# Nanobody variants against a HEPN domain-containing protein

The target is a HEPN domain-containing protein from the Patescibacteria group.

Target sequence: MEEYKLWLKKTREDLRWTKHNLEVKEYSGTCFSAQQAVEKSLKAYLLFKGKSLRKTHDVIALLKDCIEVDDSFEELEDMIEVLFPYYATTRYPFGDELFTFSKMRAKKAYSAASKIVKFVEEKI

Starting nanobody binder, numbered sequentially along its chain: QLQLVESGGGLVQAGGSMRLSCAASRNLFYDIMGWHRQAPGKQRELVAKIIADLTGYADSVKGRFTISRDNTKNTVYLQMNSLKVEDTAVYYCAAVDVYTGETYWGQGTQVTVSS

Predicted structure:
Amino acid sequence: MEEYKLWLKKTREDLRWTKHNLEVKEYSGTCFSAQQAVEKSLKAYLLFKGKSLRKTHDVIALLKDCIEVDDSFEELEDMIEVLFPYYATTRYPFGDELFTFSKMRAKKAYSAASKIVKFVEEKI
Amino acid sequence: QLQLVESGGGLVQAGGSMRLSCAASRNLFYDIMGWHRQAPGKQRELVAKIIADLTGYADSVKGRFTISRDNTKNTVYLQMNSLKVEDTAVYYCAAVDVYTGETYWGQGTQVTVSS
């Protein structure tokens, strides 16, 4: 299996987890899985286009890399801004308290991730 | 090198208000920033944290303290209202570089709440 196809498979797995987490009211998990799906989808696109991958979780940086290849990716900028913090909020402890995630924020994260992944799949 | 400089501490009466500032030597919008505090004889504890527009607070300060930022000044604020004697502590600004995982600390500013 070509490497970019493996990243797309993982993207679809994360989207399934995002939907599941939203349904069971796990809102922090929804936001995290949404970010992960988008991160992996952008990496899949870059590999599809023959680019080397950065070792990063920064979806803003990954989007900028995609825009350098195809400027239609600028369309995704506002949705990426929704998602960019969600990796850090779950991976880096900063004190004992968790960030608070609302249902509305989780729904917005799932919607953004779904749209971004669809966009990326149409470009591959 | 990231530098964090706190200001705004001092003496305030219980029930009063105070605003702390933390100036960063570079833009930290995409990083976790926030405030910890350490009272005499106690462990350092989280007070508030922010990344982009997402915030988190210790239970002891919810509803009384608000974290915010001004990205044009690379500055994070802690607005402290309805202050209590138990809020007396050294308040430290901190940041986590989310790409390296490194934590940076300011030197701290004393807040003293008198009854």
């Amino acid at each position: 299996m070509e490497e970019y196809k493996l990243w797309l498979k993982k993207t679809r797995e994360d989207l399934r987890w995002t939907k599941h987490n939203l349904e069971v009211k796990e809102y922090s998990g929804t936001c995290f899985s949404a970010q992960q799906a988008v991160e992996k989808s952008l990496k899949a696109y870059l590999l599809f286009k023959g680019k080397s991958l950065r070792k990063t979780h920064d979806v803003i940086a990954l989007l900028k890399d995609c825009i350098e290849v195809d400027d239609s990716f600028e369309e995704l900028e506002d949705m990426i801004e929704v998602l960019f913090p969600y990796y850090a909020t779950t991976r880096y402890p900063f004190g004992d308290e968790l960030f608070t995630f609302s249902k509305m924020r989780a729904k917005k994260a799932y919607s953004a991730a779904s749209k971004i992944v669809k966009f990326v799949e149409e470009k591959i | 090198q990231l530098q964090l400089v706190e200001s705004g501490g001092g003496l305030v009466q219980a029930g009063g208000s105070m605003r702390l500032s933390c100036a960063a030597s570079r833009n930290l919008f995409y990083d976790i920033m926030g405030w910890h505090r350490q009272a005499p004889g106690k462990q350092r504890e989280l007070v508030a944290k922010i990344i982009a527009d997402l915030t988190g607070y210790a239970d002891s300060v919810k509803g009384r303290f608000t974290i915010s930022r001004d990205n044009t000044k690379n500055t994070v604020y802690l607005q402290m209202n309805s202050l209590k004697v138990e809020d007396t502590a050294v308040y430290y600004c901190a940041a986590v570089d989310v790409y390296t995982g490194e934590t940076y600390w300011g030197q701290g500013t004393q807040v003293t709440v008198s009854s």

All structures here are computed rather than measured, so every effect on binding is a prediction.

## Ala95Phe

Q: Binder Ala95, in CDR3, only grazes target Phe94. What does Ala95Phe do?

A: Predicted binding is essentially unchanged, and the starting design remains the baseline. The new ring finds no lasting partner on the target, which may explain why. Elsewhere, binder Tyr30 gains a hydrogen bond to target Glu81.

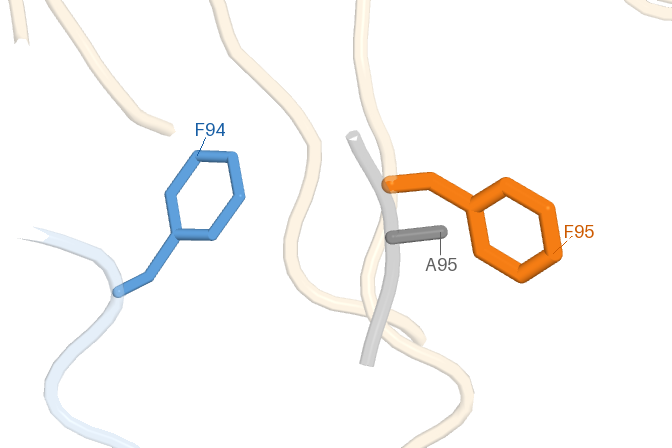
Ala95Phe beside target Phe94, with the old side chain gray, the new one orange and target residues blue. In every panel, a dashed line is a polar contact in that particular model; only those that persist from model to model count as bonds in the text.

## Thr55Leu

Q: Binder Thr55, in CDR2, brushes target Phe99 and Thr100. How does Thr55Leu fare?

A: The mutant is about level with the baseline and is set aside. Leucine makes the same faint contacts, so its extra hydrophobic surface apparently goes unused.

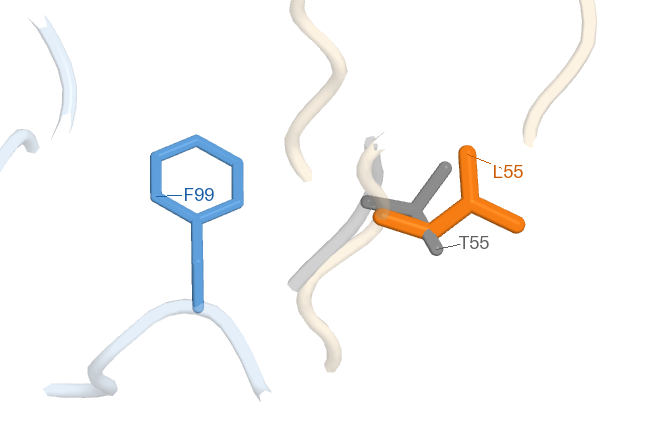
Thr55Leu beside target Phe99.

## Tyr30Ile

Q: Binder Tyr30, in CDR1, rests against target Ile60 and Phe84. What follows from Tyr30Ile?

A: Predicted affinity hardly moves, and tyrosine stays. Isoleucine keeps Phe84 but loses Ile60, while binder Ala52 picks up target Pro85. An aromatic ring seems dispensable here.

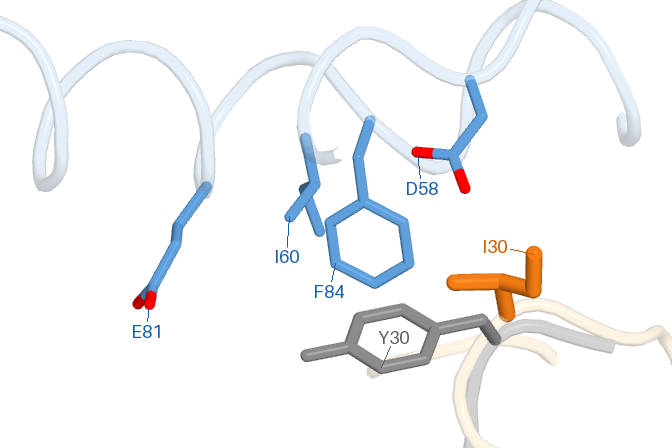
Tyr30Ile with target Asp58, Ile60, Glu81 and Phe84.

## Val96Tyr

Q: Binder Val96, in CDR3, contacts target Tyr92 and Phe94. How does Val96Tyr compare?

A: The calculation has no clear preference, so valine remains. Tyrosine touches only Phe94, and binder Val98 loses its backbone hydrogen bond to target Tyr92, among other shifts. The larger side chain appears to rearrange contacts without a net benefit.

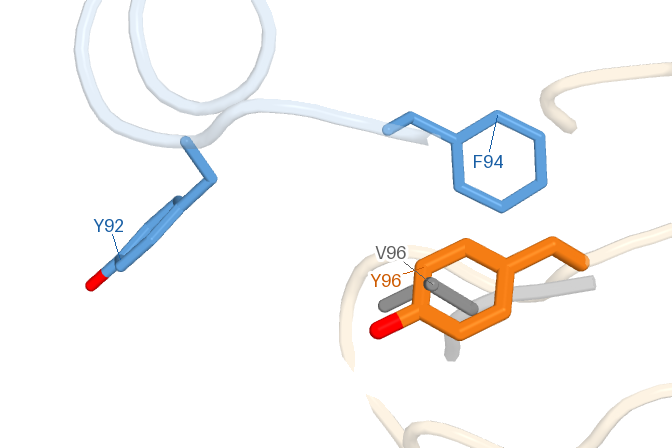
Val96Tyr with target Tyr92 and Phe94.

## Gly56Ile

Q: Binder Gly56, in CDR2, lies just within reach of target Leu98 and Phe99. What is the effect of Gly56Ile?

A: Predicted binding is reduced, and the edit is dropped. The mutant has no reliably modeled binding position, so its contacts are unknown. A branched side chain may crowd the target or strain a backbone shape that suits glycine.

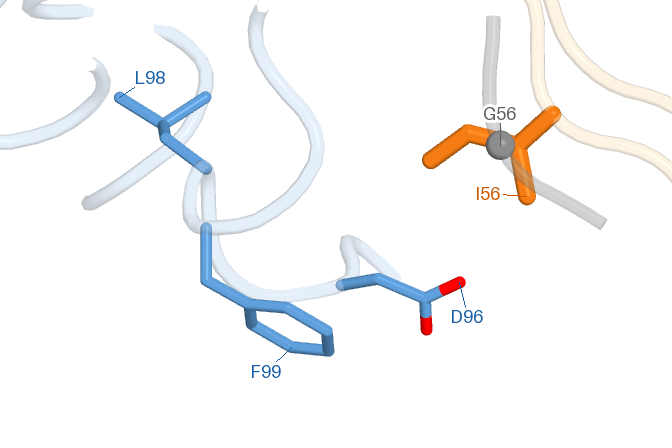
Gly56Ile with target Asp96, Leu98 and Phe99.

## Asp53Tyr and Ala94Ile

Q: Binder Asp53, in CDR2, forms a salt bridge with target Arg105, and binder Ala94, in CDR3, touches target Phe94. What happens with Asp53Tyr and Ala94Ile together?

A: The calculation disfavors the pair, and neither edit is kept. The binder's placement becomes uncertain. Losing the charge pair or crowding Phe94 could be responsible, but this mutant cannot separate the two.

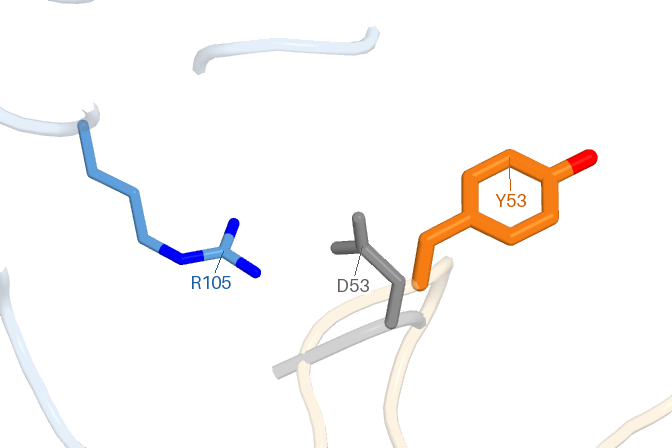
Asp53Tyr beside target Arg105.

## Gly101Ala

Q: Binder Gly101, in CDR3, makes only glancing contact with target Tyr92. What does Gly101Ala do?

A: Predicted affinity is about the same, so glycine stays. The added methyl group settles against Tyr92, but the contact is probably too small to matter.

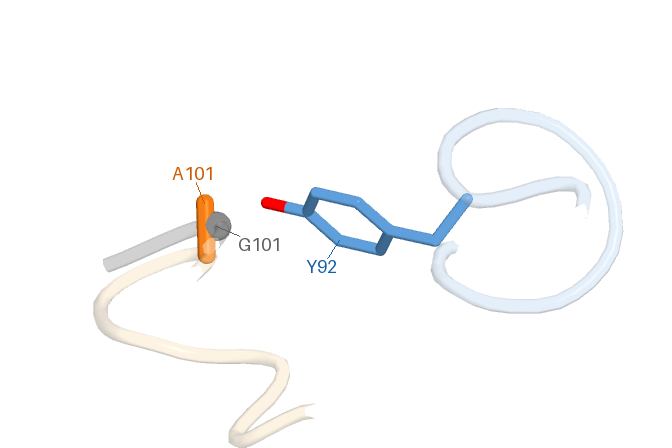
Gly101Ala beside target Tyr92.

## Lys49Leu

Q: Binder Lys49, in CDR2, hydrogen-bonds to the backbone of target Phe94 and Glu97 and lies against Phe94 and Phe99. How does Lys49Leu fare?

A: Predicted affinity is higher, and this mutant becomes the baseline. Leucine gives up the hydrogen bonds and nestles among target Phe94, Leu98 and Phe99. This greasy patch probably suits a nonpolar side chain better than a charge that is costly to bury. Among other shifts, binder Leu46 reaches target Leu98, and binder Asp59 no longer sits near the like charge of target Glu97.

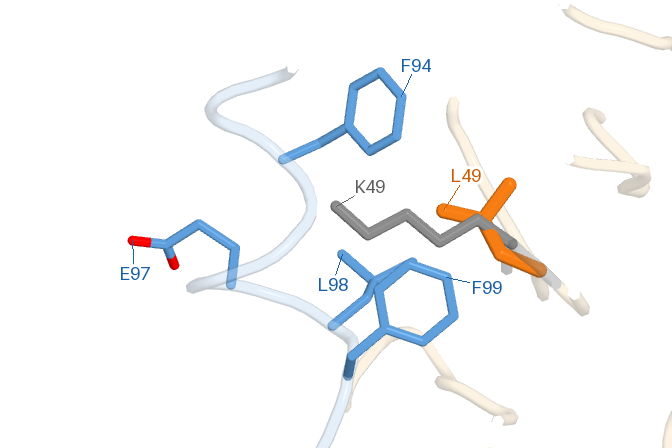
Lys49Leu with target Phe94, Glu97, Leu98 and Phe99.

## Ala52Val

Q: Binder Ala52, in CDR2, touches target Phe84. What comes of Ala52Val?

A: The mutant roughly ties the baseline and is not adopted. Valine contacts target Pro85 instead, and binder Leu54 gains target Thr89, but binder Phe29 and Ile51 both lose Phe84. The gains and losses may cancel.

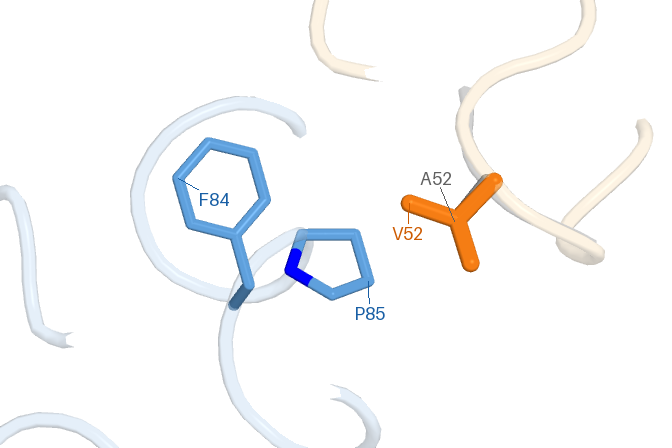
Ala52Val with target Phe84 and Pro85.

## Phe29Met

Q: Binder Phe29, in CDR1, leans on target Phe84. How does Phe29Met compare?

A: Predicted binding holds steady, and phenylalanine remains. Methionine only skims target Glu81 and Phe84, which suggests that the ring's contact contributes little.

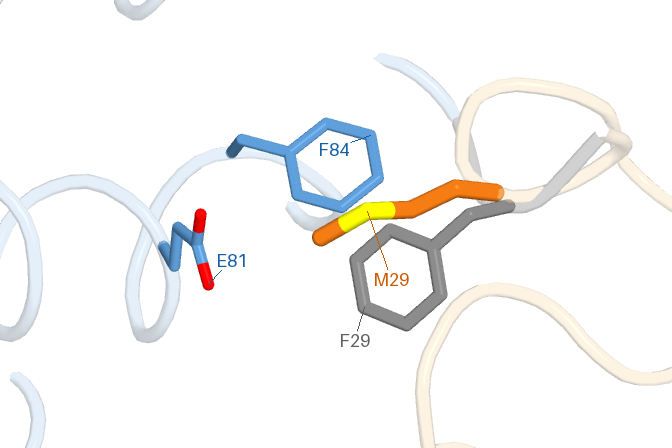
Phe29Met with target Glu81 and Phe84.

## Asp53Leu

Q: Binder Asp53 pairs its negative charge with target Arg105. What does Asp53Leu do?

A: The edit is predicted to diminish binding and is rejected. Leu53 has a backbone hydrogen bond to Arg105 but cannot form the salt bridge, the likeliest reason for the decline. The binder's CDR3 also loses contacts with target Arg91 and Tyr92.

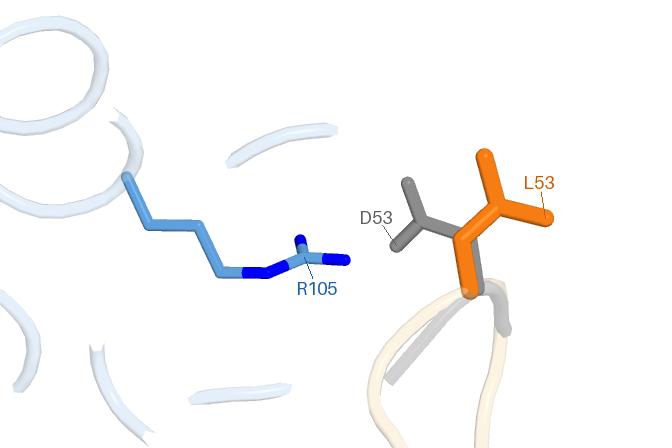
Asp53Leu beside target Arg105.

## Val96Phe

Q: In the current baseline, binder Val96 sits against target Tyr92. What is the effect of Val96Phe?

A: This edit is predicted to boost binding and joins the baseline. The ring spans target Arg91, Tyr92 and Pro93, and binder Val98 also comes to rest on Arg91. Broader packing probably explains the gain. The earlier tyrosine mutant has Lys49 rather than Leu49, so its different result cannot be assigned to the hydroxyl group alone.

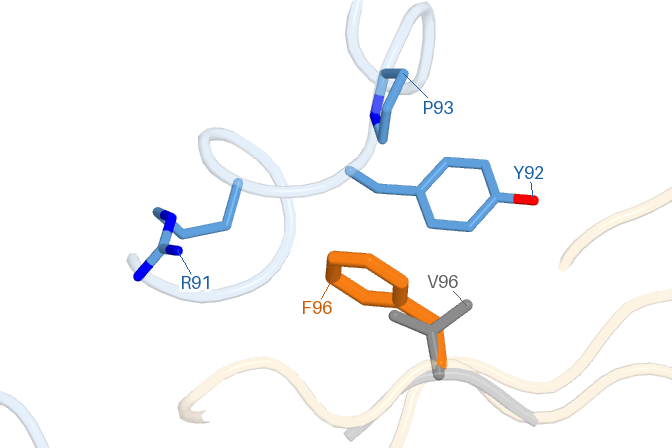
Val96Phe with target Arg91, Tyr92 and Pro93.

## Asp97Asn

Q: Binder Asp97, in CDR3, has no persistent contact with the target. How does Asp97Asn fare?

A: The mutant is favored by the calculation and becomes the baseline. Asparagine makes no stable contact either, so the contacts do not explain the result. Removing a negative charge might affect the loop's shape or its longer-range electrostatics.

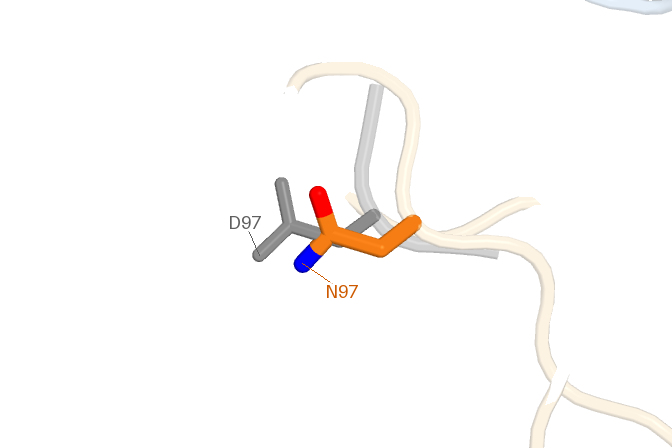
Asp97Asn, with no target residue close enough to be drawn.

## Leu49Lys

Q: Binder Leu49 now contacts target Tyr92, Leu98 and Phe99. What does Leu49Lys do in this setting?

A: Predicted affinity is much lower, so leucine stays. Lysine again hydrogen-bonds to the backbone of target Phe94 and Glu97. Binder Ile32 and Phe96 gain target Phe94 but lose Tyr92 and Arg91, respectively, and the backbone hydrogen bond between binder Thr55 and target Thr100 disappears. Lysine's bonds apparently cannot repay the cost of burying a charge and unsettling its neighbors.

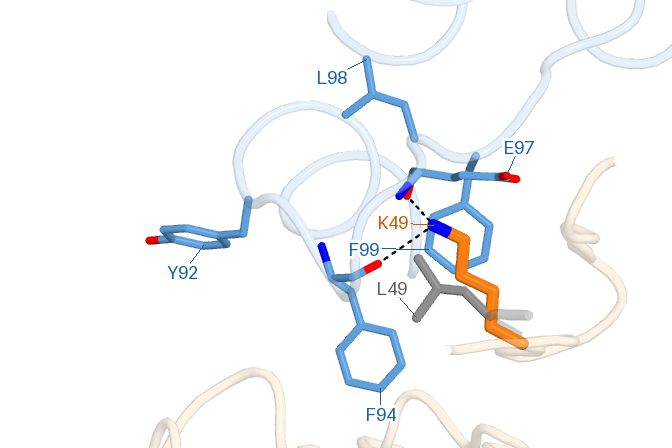
Leu49Lys with target Tyr92, Phe94, Glu97, Leu98 and Phe99.

## Ile50Trp and Thr55Tyr

Q: In CDR2, binder Ile50 grazes target Phe99, and binder Thr55 shares a backbone hydrogen bond with target Thr100. What follows from Ile50Trp with Thr55Tyr?

A: The mutant is inferior by the score, and both edits are discarded. Neither ring makes more than light contact with the target, and the bond to Thr100 is lost, although binder His36, Thr103 and Trp105 gain target Phe94. The added bulk may distort CDR2, but neither edit can be singled out.

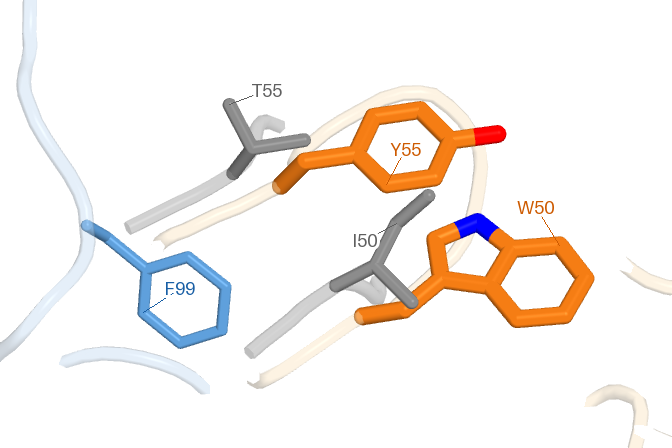
Thr55Tyr and Ile50Trp with target Phe99.

## Phe29Arg

Q: Binder Phe29 now lies against target Ile60 and Phe84. How does Phe29Arg compare?

A: There is little change in predicted binding, and the baseline stands. Arginine trades the nonpolar contacts for a salt bridge with target Glu81. Together with the methionine result, this suggests a tolerant position.

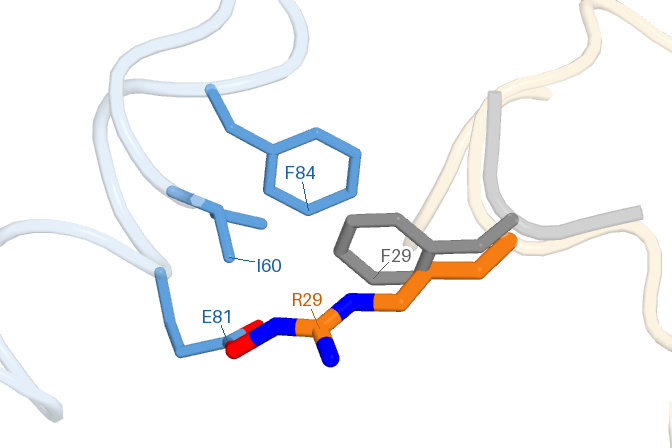
Phe29Arg with target Ile60, Glu81 and Phe84.

## Ile51Leu

Q: Binder Ile51, in CDR2, touches target Phe84, Pro85 and Phe99. What does Ile51Leu do?

A: Predicted binding is reduced, so isoleucine is retained. Leucine touches the same residues, leaving the decline unexplained by contacts alone. Isoleucine branches closer to the backbone and may fit this space more snugly.

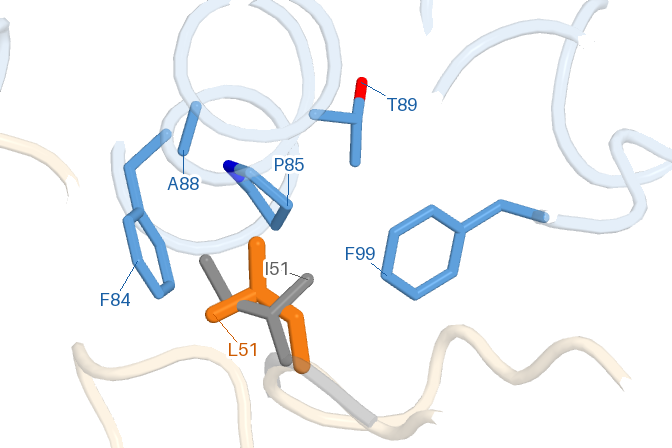
Ile51Leu with target Phe84, Pro85, Ala88, Thr89 and Phe99.

## Leu49Lys and Phe96Tyr

Q: Binder Leu49 contacts target Tyr92, Leu98 and Phe99, while binder Phe96 rests on target Arg91 and Tyr92. How do Leu49Lys and Phe96Tyr fare together?

A: The calculation strongly disfavors this mutant, and neither edit is kept. Lysine hydrogen-bonds to the backbone of target Phe94 and Gly95, while tyrosine shifts onto Phe94. Both positions lose Tyr92, as does binder Ile32. Leu49Lys alone gives a large predicted loss, so it could account for this one, and the effect of tyrosine remains unclear.

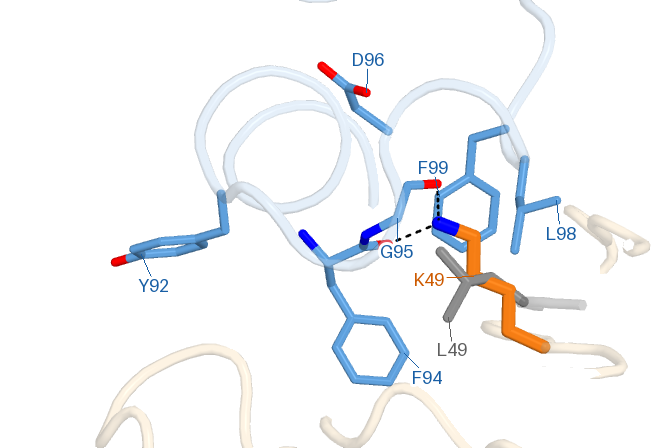
Leu49Lys with target Tyr92, Phe94, Gly95, Asp96, Leu98 and Phe99.

## Leu28Val and Ala52Val

Q: Binder Leu28, in CDR1, has no lasting target contact, and binder Ala52 now just brushes target Pro85. What comes of Leu28Val with Ala52Val?

A: Predicted binding is improved, and both edits enter the baseline. Val28 still has no steady partner, while Val52 sits against target Glu81 and Pro85. Binder Tyr30 gains a hydrogen bond to Glu81, and binder Tyr57 pairs its backbone with that of target Leu98, though some packing is lost elsewhere. The loops may settle better together. Ala52Val alone is neutral on an earlier baseline and Leu28Val is never tried alone, so neither can take the credit.

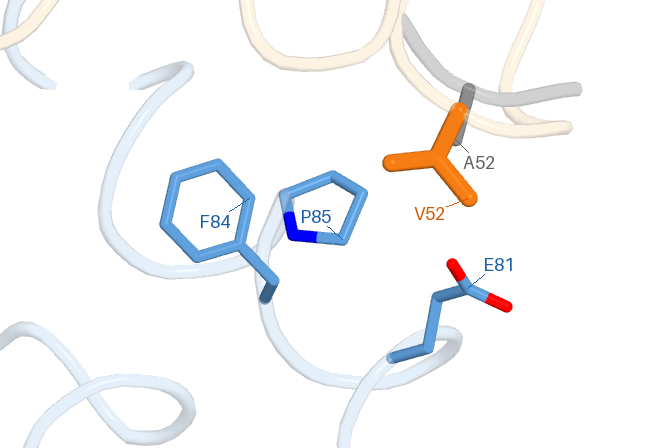
Ala52Val with target Glu81, Phe84 and Pro85.

## Leu28Val, Lys49Leu, Ala52Val, Val96Phe and Asp97Asn combined

The best design overall carries these five edits. Its predicted affinity is far higher than that of the starting nanobody, and its interface is modeled with confidence.

Final sequence: QLQLVESGGGLVQAGGSMRLSCAASRNVFYDIMGWHRQAPGKQRELVALIIVDLTGYADSVKGRFTISRDNTKNTVYLQMNSLKVEDTAVYYCAAFNVYTGETYWGQGTQVTVSS

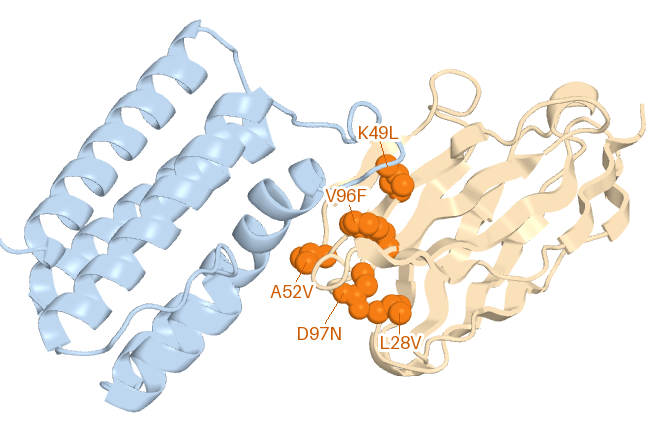
The whole final complex, with the target pale blue, the binder pale orange and the side chains that differ from the start shown as orange spheres.

## What this target wants from a binder

The predictions favor nonpolar side chains from CDR2 and CDR3 against a largely hydrophobic target surface. The clearest preference is for leucine over lysine at binder position 49, facing target Tyr92 and Phe99. Isoleucine is preferred at position 51, against target Phe84, Pro85 and Phe99, and phenylalanine at position 96, across target Arg91, Tyr92 and Pro93. Binder Ile32, Leu54, Val98 and Tyr99 add packing in the model, though no mutant tests them.

Polar contacts complement this packing. The calculation favors keeping binder Asp53 opposite target Arg105, and the final model has backbone hydrogen bonds from binder Thr55 and Tyr57 to target Thr100 and Leu98. It also favors asparagine over aspartate at binder position 97, for unclear reasons, and valines at 28 and 52 as a pair. Positions 29, 30, 95 and 101 tolerate the edits tried without a predicted gain.

The binder changes to avoid, by these predictions, are lysine at 49, leucine at 51, loss of the acid at 53, a bulky residue such as isoleucine at 56, and large aromatic rings at 50 and 55 together.